The target is a DUF4248 domain-containing protein from Parabacteroides.

Target sequence: MEDKKTQLSPWGRAYGVTEFAQLYFPGHTPVIAYKRMWEWIRTSRGLKAKLEAAGWMKFQKLYTPKQVGVLIEHLGEP

Starting antibody Fv, with VH and VL each numbered sequentially: VH: QVQLVQSGAEVKKPGSSVKVSCKASGGIFEFLNIHWVRQAPGQGLEWIGRIIAFNDFTNYNQKFKGRATITADKSTSTAYMELSSLRSEDTAVYYCARFLGSGGRYSYYWGQGTLVTVSS VL: QIQLTQSPSSLSASVGDRVTITCSASSSVRNFYWYQQKPGKAPKAWIYYDSTLASGVPSRFSGSGSGTDYTLTISSLQPEDFATYYCQQSYSGIWTFGGGTKVEIK

In silico complex, binder last:
Amino acid sequence: MEDKKTQLSPWGRAYGVTEFAQLYFPGHTPVIAYKRMWEWIRTSRGLKAKLEAAGWMKFQKLYTPKQVGVLIEHLGEP
Amino acid sequence: QVQLVQSGAEVKKPGSSVKVSCKASGGIFEFLNIHWVRQAPGQGLEWIGRIIAFNDFTNYNQKFKGRATITADKSTSTAYMELSSLRSEDTAVYYCARFLGSGGRYSYYWGQGTLVTVSS
Amino acid sequence: QIQLTQSPSSLSASVGDRVTITCSASSSVRNFYWYQQKPGKAPKAWIYYDSTLASGVPSRFSGSGSGTDYTLTISSLQPEDFATYYCQQSYSGIWTFGGGTKVEIK
Repeated sequence: MEDKKTQLSPWGRAYGVTEFAQLYFPGHTPVIAYKRMWEWIRTSRGLKAKLEAAGWMKFQKLYTPKQVGVLIEHLGEP
Repeated sequence: QVQLVQSGAEVKKPGSSVKVSCKASGGIFEFLNIHWVRQAPGQGLEWIGRIIAFNDFTNYNQKFKGRATITADKSTSTAYMELSSLRSEDTAVYYCARFLGSGGRYSYYWGQGTLVTVSS
Repeated sequence: QIQLTQSPSSLSASVGDRVTITCSASSSVRNFYWYQQKPGKAPKAWIYYDSTLASGVPSRFSGSGSGTDYTLTISSLQPEDFATYYCQQSYSGIWTFGGGTKVEIK
């Protein structure tokens, strides 16, 4: 019955890590936006652990759709 | 299935404060983004603010900044909204709501509401 | 800050009528939703991101729109559709609601 209780998110695709960070931190350079996103990930023990469980590796240039879903679950919609 | 259960109705005097609680249950990771919304009798929905529970990052509607304080207790899966310096126009039903998404899917859940009545 | 202007504020229609509610944003939104609320109840998510119906929502409901202009349509109004409908947008954790449209059945 999973499909009856969930709705497709328009954010359910892969994103470049700086591309995605800039959605949350508009008006910042790609480097600064990513640093701020990393700060949020680093300071949340539950988020980092869930990202790692979703296959995240340090220094990736892309978040997979599964990893994007984890980020949105914790951070809310961009 | 996620449920959001709010504290019971309250009657308050002008100038006092109220703290409404919102507890999540149902086995899904707890309050990650909790929004607070109110609705005065016969009026529309008004956003108060939100919290990202894991780092206590908050955003407030500017109308309520300085009077509203939103907090979270991760150990009890409970979010709180406190409104100070109450006035009669703060009489409303207060709701908590959360976004839940996974794997490119999402949904919103709303608490049952908490009536706060401010009267002399 | 994005403002949502919802129209009309109220309407009265007969069972079987086609009903259209509009919502205009002051600038482009990212995440757009419709809610149904019945008296004494919490709002229910009704349509996600312009056009996706929430679970259990009848197919007579539809949503459309993009950018700044959004619509909710009921193709054939039913007695159980008596409610107030709100549009809502979300942008980087900030929410805005429209003023609501009360739908009354003649």

All structures and effects described here were computed from models of the binding interface, and none was measured.

The first design carried VH F99L, in CDR-H3, where the phenylalanine lay against target I72 and E77. With leucine swapped in, predicted binding ended up about the same, and the starting Fv remained the working design. Leucine touched only E77, but VH Y106 took up the contact with I72, which may have compensated.

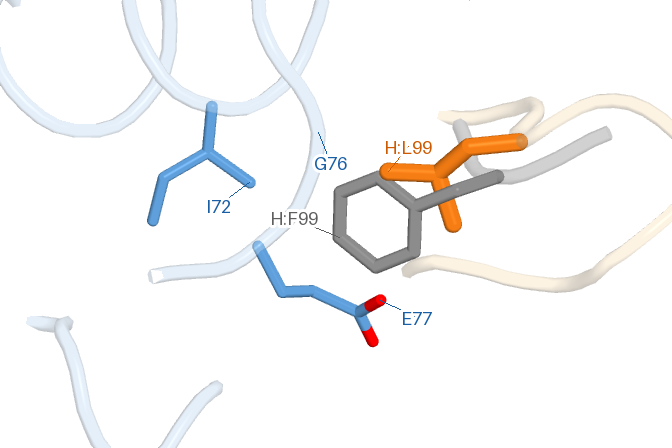
VH F99L beside target I72, G76 and E77, with the old side chain gray, the new one orange and target residues blue. The close-ups each come from a single predicted structure, whose polar contacts are dashed; some don't hold up in repeat predictions, and the text doesn't count them.

VH F54V replaced a CDR-H2 ring that rested on target S44, H74 and L75. The complex was predicted to form more readily, and this became the working design. Valine kept S44 and H74 and made a main-chain hydrogen bond with target R45, while VH N55 bonded to S44. A smaller side chain probably let the loop settle closer.

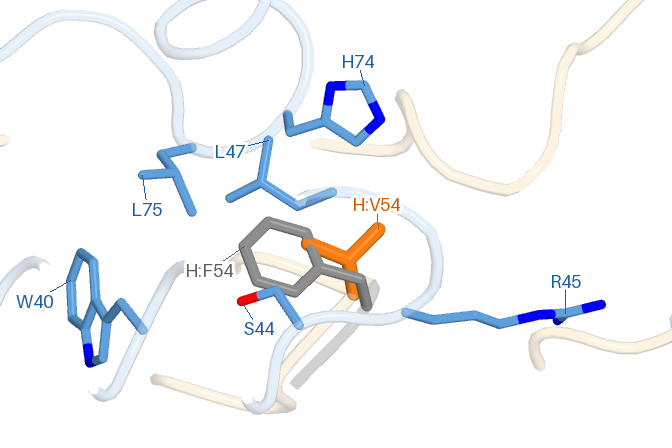
VH F54V with target S44, R45, H74 and L75.

VL Y49L altered a CDR-L2 tyrosine that touched target S9 and P10 and hydrogen-bonded to E77. In the model it seemed to hurt binding severely. The variant could not be placed reliably on the target, so its contacts were unknown, but losing both the ring and the hydroxyl was a plausible cause.

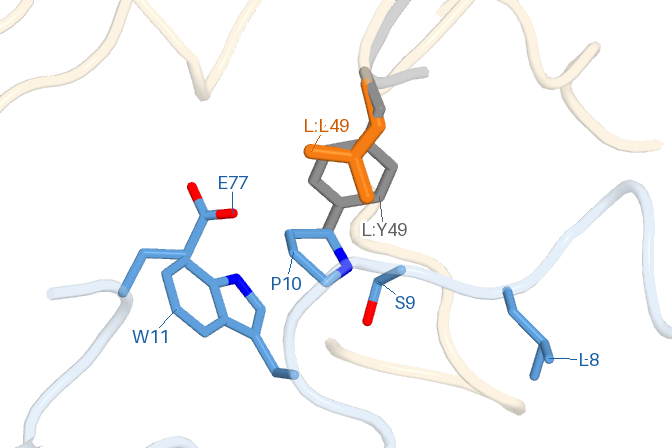
VL Y49L, overlaid on the earlier pose, with target S9, P10 and E77.

VH V54G + VH F57E changed the valine beside target S44, R45 and H74 and a phenylalanine on target W40. The mutant was expected to bind about as avidly as the working design, which was kept. It docked differently, however, with glycine making no lasting contact and glutamate meeting target P10, so it revealed little about the original site.

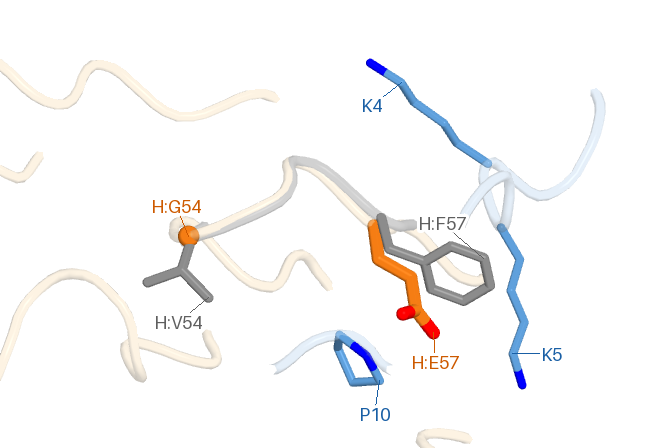
VH V54G + VH F57E with target K4, K5 and P10, the old binder overlaid on the new pose.

In VL N31L + VL D50G, the asparagine had touched target E77 and bonded to the P78 backbone, while the aspartate had no stable partner. Adding the pair was predicted to tighten binding, and both were carried forward. Leucine lay against target W11, E77 and P78, and glycine stayed out of contact. A nonpolar side chain suits tryptophan and proline, and removing an acid may have eased repulsion from E77, but the two effects were not separated.

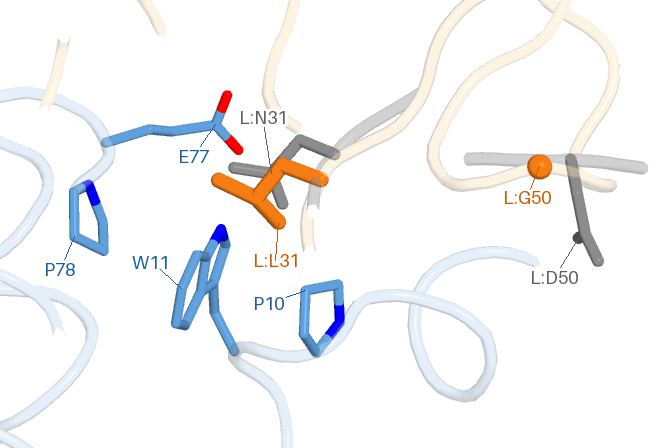
VL N31L + VL D50G with target P10, W11, E77 and P78.

VH S102T + VL S92N changed two serines, the first grazing target E73, the second touching target P26 and bonding to the L23 backbone. The swap left modelled binding much as it was and was not retained. Threonine still grazed E73, and asparagine kept P26 without the hydrogen bond, suggesting that this bond mattered little.

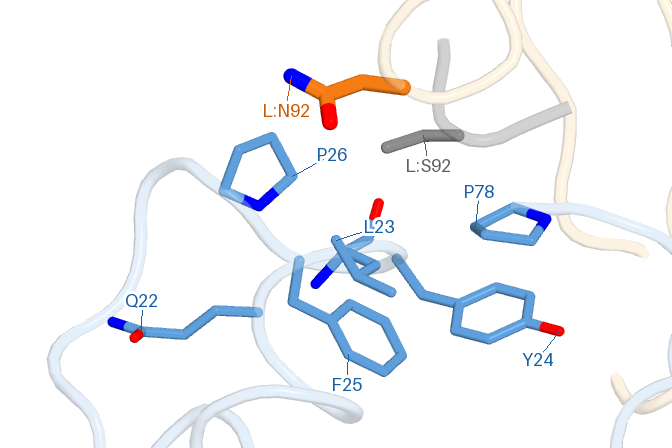
VL S92N with target L23, Y24 and P26.

VH I52L + VL L31R altered the isoleucine on target W40 and L75 and the leucine on target W11, E77 and P78. The complex was predicted to form less readily. VH L52 kept both partners, while VL R31 touched W11 and P78 and bonded to the P78 backbone. A charge may have suited those rings poorly, although the altered shape at VH 52 could also have contributed.

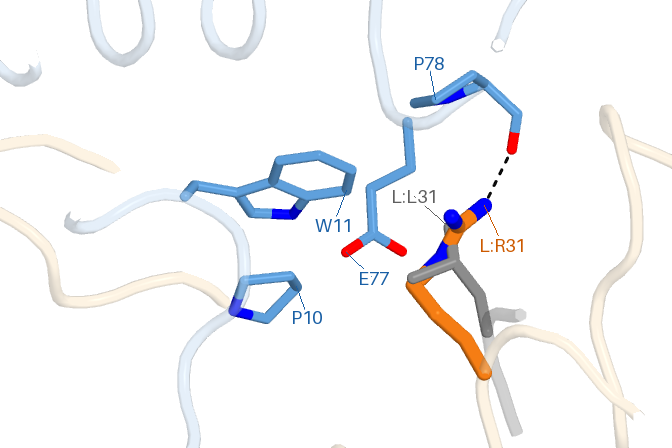
VL L31R with target W11, E77 and P78.

VH Y108N + VL S90F replaced two hydrogen-bonding residues, the tyrosine paired with target E77 and the serine with the target P78 backbone. The computed effect on binding was very damaging. Asparagine held no contact, phenylalanine pressed on E77 and P78, and the Fv shifted, taking VH F99 off target I72 and G76. Lost bonds and added bulk were both likely causes.

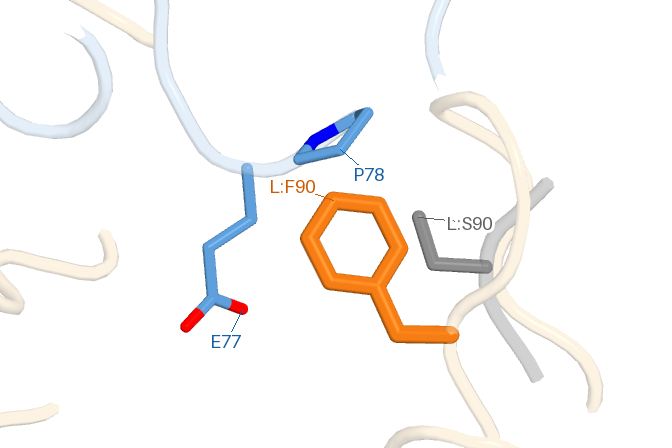
VL S90F with target E77 and P78.

VH F57W + VL Y49R changed the ring on target W40 and the tyrosine on target S9, P10 and E77. This mutant was expected to bind far less avidly than the working design. Tryptophan kept W40 and added target L75, but arginine touched only P10 and, despite its charge, did not pair with E77. Given VL Y49L, the missing tyrosine was the likelier cause.

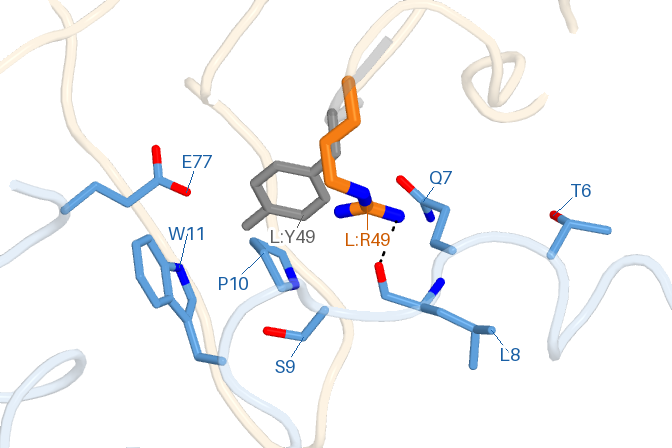
VL Y49R with target S9, P10 and E77.

VH G101D + VH R105L involved CDR-H3 residues that only brushed target E73 and T6, respectively. Adding them made little difference to predicted binding, and the working design stood. Aspartate skimmed target S9 and W11, and leucine found no regular partner. Both positions appeared peripheral.

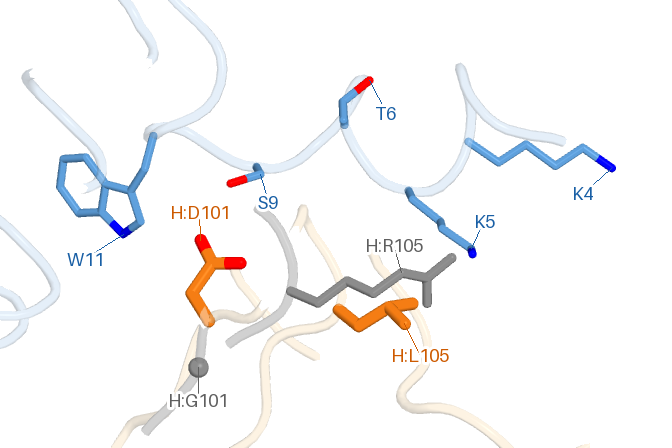
VH G101D + VH R105L with target T6, S9 and W11.

In VH F31Y + VL T52Y, the phenylalanine had rested on target E73 and H74 and the threonine on target L8. Swapping in the tyrosines gave a stronger predicted binder, which became the working design. Each kept the same partners, so the contacts did not explain the gain. A hydroxyl might suit the polar E73 and H74, and a ring might cover more of L8, but neither substitution was tried alone.

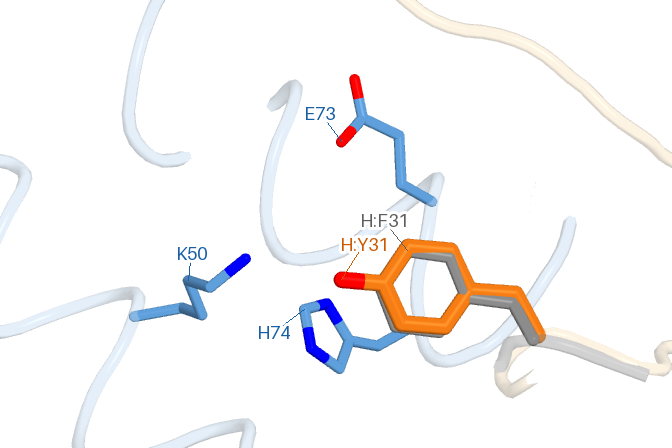
VH F31Y with target K50, E73 and H74.

VL S92Y replaced the CDR-L3 serine that now bonded to the target Y24 backbone and touched P26. The complex was expected to form less readily. Tyrosine lay on target L23 and P26, but across the interface VH Y31 lost target E73, and VH V54 lost target H74 and its bond to R45. Since asparagine had been tolerated, the bulky ring may have nudged the Fv off these contacts.

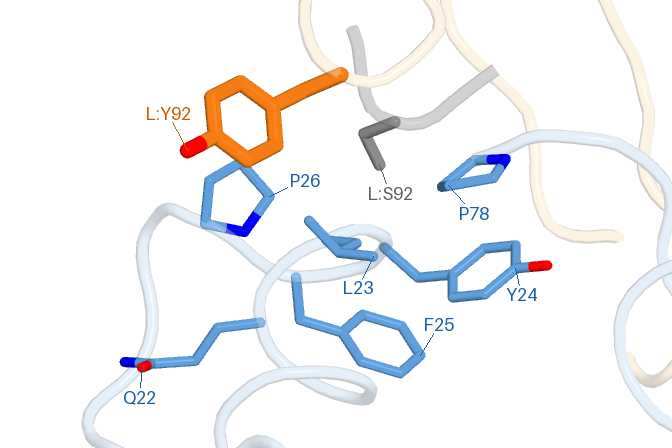
VL S92Y with target L23, Y24 and P26.

VL Y49V returned to the tyrosine that covered target S9 and P10 and bonded to E77. By prediction it appeared to impair binding. Valine retained only P10, presumably being too short to span the site, and it had no hydroxyl to offer E77.

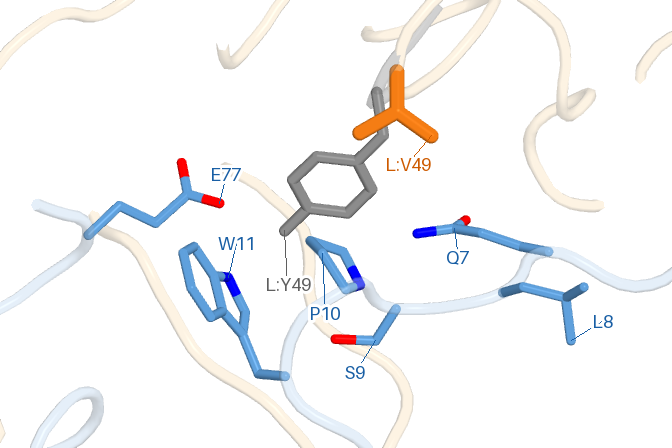
VL Y49V with target S9, P10 and E77.

VH V54I + VH N55K changed the valine on target S44, R45 and H74 and the asparagine bonded to S44. The mutant was predicted to bind much as the working design did and was not adopted. Isoleucine kept only S44, while lysine lay along target W40 and bonded to T43, perhaps offsetting the losses.

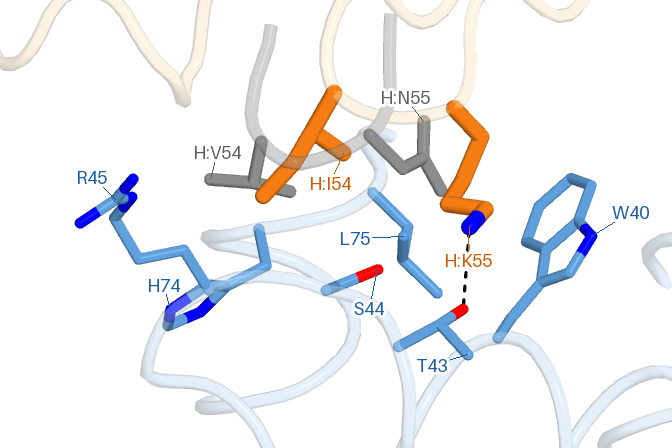
VH V54I + VH N55K with target W40, T43, S44, R45 and H74.

VL Y49D put an acid in place of the tyrosine on target S9, P10 and E77. Adding it made modelled binding far weaker. Aspartate formed no persistent contact, and the Fv adopted another orientation. Repulsion from E77 may have compounded the loss of the ring.

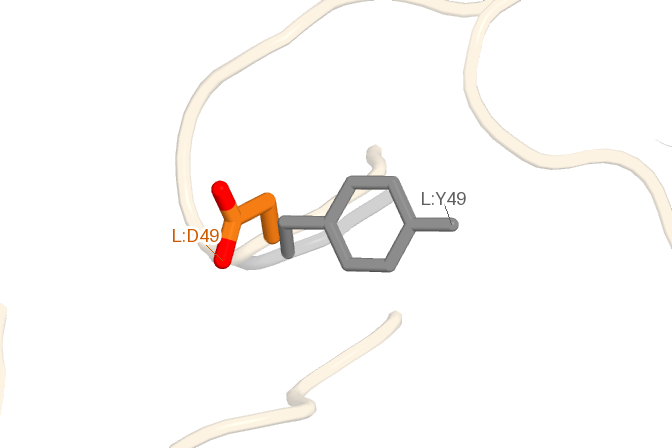
VL Y49D, with the old binder overlaid on the new pose.

VH I52R + VL Y91R replaced the isoleucine on target W40 and L75 and a tyrosine on target P26. With both arginines swapped in, computed binding ended up about level, and the working design was unchanged. In a shifted pose, VH R52 touched target Y24 and W40 and bonded to the L75 and E77 backbones, while VL R91 lost contact. Gains and losses may have cancelled.

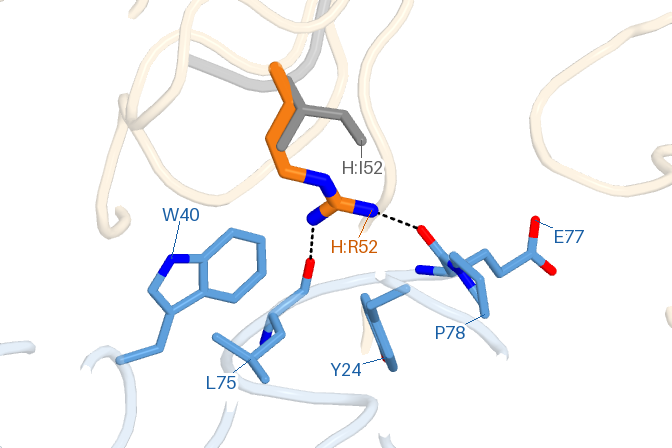
VH I52R with target Y24, W40, L75 and E77, the old binder overlaid on the new pose.

VH F99V + VL Y48V changed the ring on target I72, G76 and E77 and a framework tyrosine that by now had no consistent target contact. The complex was predicted to form less readily. Neither valine engaged the target, and VH Y106 lost target S9, W11 and I72. Valine may have been too short at VH 99, where leucine had earlier sufficed, though VL Y48 might also have supported nearby loops.

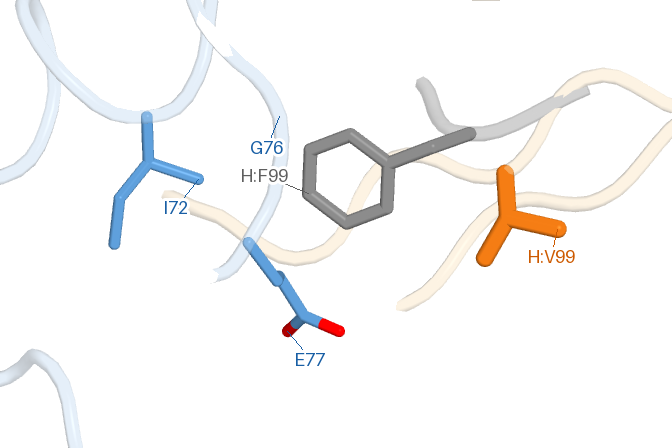
VH F99V with target I72, G76 and E77.

VL Y48T + VL S90L altered the same framework tyrosine and the serine bonded to the target P78 backbone. In the model the pair seemed to hurt binding. Threonine merely grazed target L8, and leucine grazed target E77 without the hydrogen bond. That loss echoed VL S90F, but an indirect role for VL Y48 again could not be excluded.

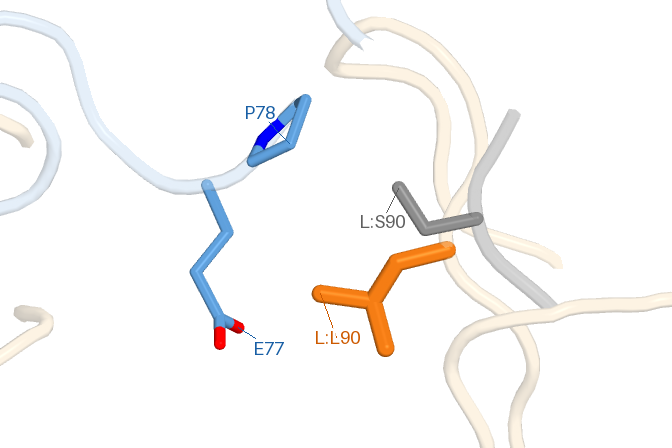
VL S90L with target E77 and P78.

The best design overall was VH F31Y + VH F54V + VL N31L + VL D50G + VL T52Y. It was predicted to bind far better than the starting Fv, with a confidently modelled interface.

Its sequence: VH: QVQLVQSGAEVKKPGSSVKVSCKASGGIFEYLNIHWVRQAPGQGLEWIGRIIAVNDFTNYNQKFKGRATITADKSTSTAYMELSSLRSEDTAVYYCARFLGSGGRYSYYWGQGTLVTVSS VL: QIQLTQSPSSLSASVGDRVTITCSASSSVRLFYWYQQKPGKAPKAWIYYGSYLASGVPSRFSGSGSGTDYTLTISSLQPEDFATYYCQQSYSGIWTFGGGTKVEIK

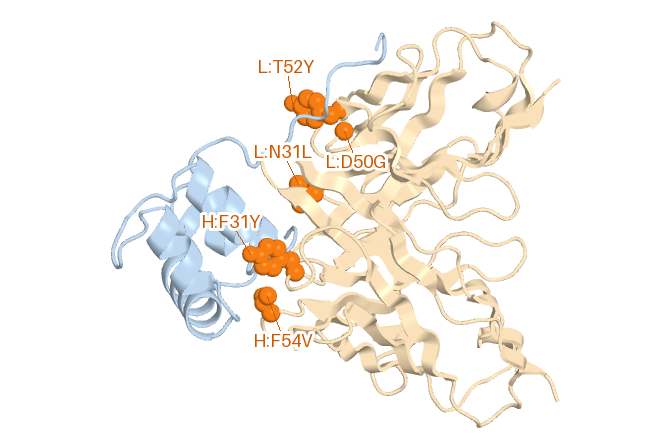
The final complex, with the target pale blue, the binder pale orange and side chains that differ from the start as orange spheres.

The predictions favor a binder that surrounds target E77 with tyrosine hydroxyls, from VL Y33, VL Y49 and VH Y108. The evidence is firmest for VL Y49, whose ring also covers target S9 and P10: every design with leucine, valine, arginine or aspartate there fared worse. Around this polar center they favor nonpolar packing, with leucine at VL 31 against target W11 and P78, and phenylalanine or leucine at VH 99 near target I72 and E77.

Toward the edges, the models prefer valine to phenylalanine at VH 54, where the backbone can then bond to target R45. VH I52 and VH F57 cover target W40, and tyrosines at VH 31 and VL 52, favored as a pair, meet target E73 and H74 on one side and L8 on the other. Besides losing VL Y49, the predictions argue against a large ring at VL 92. Less certainly, because these substitutions came only in pairs, they disfavor bulk at VL 90, arginine at VL 31 and short side chains at VH 99, VH 108 or VL 48.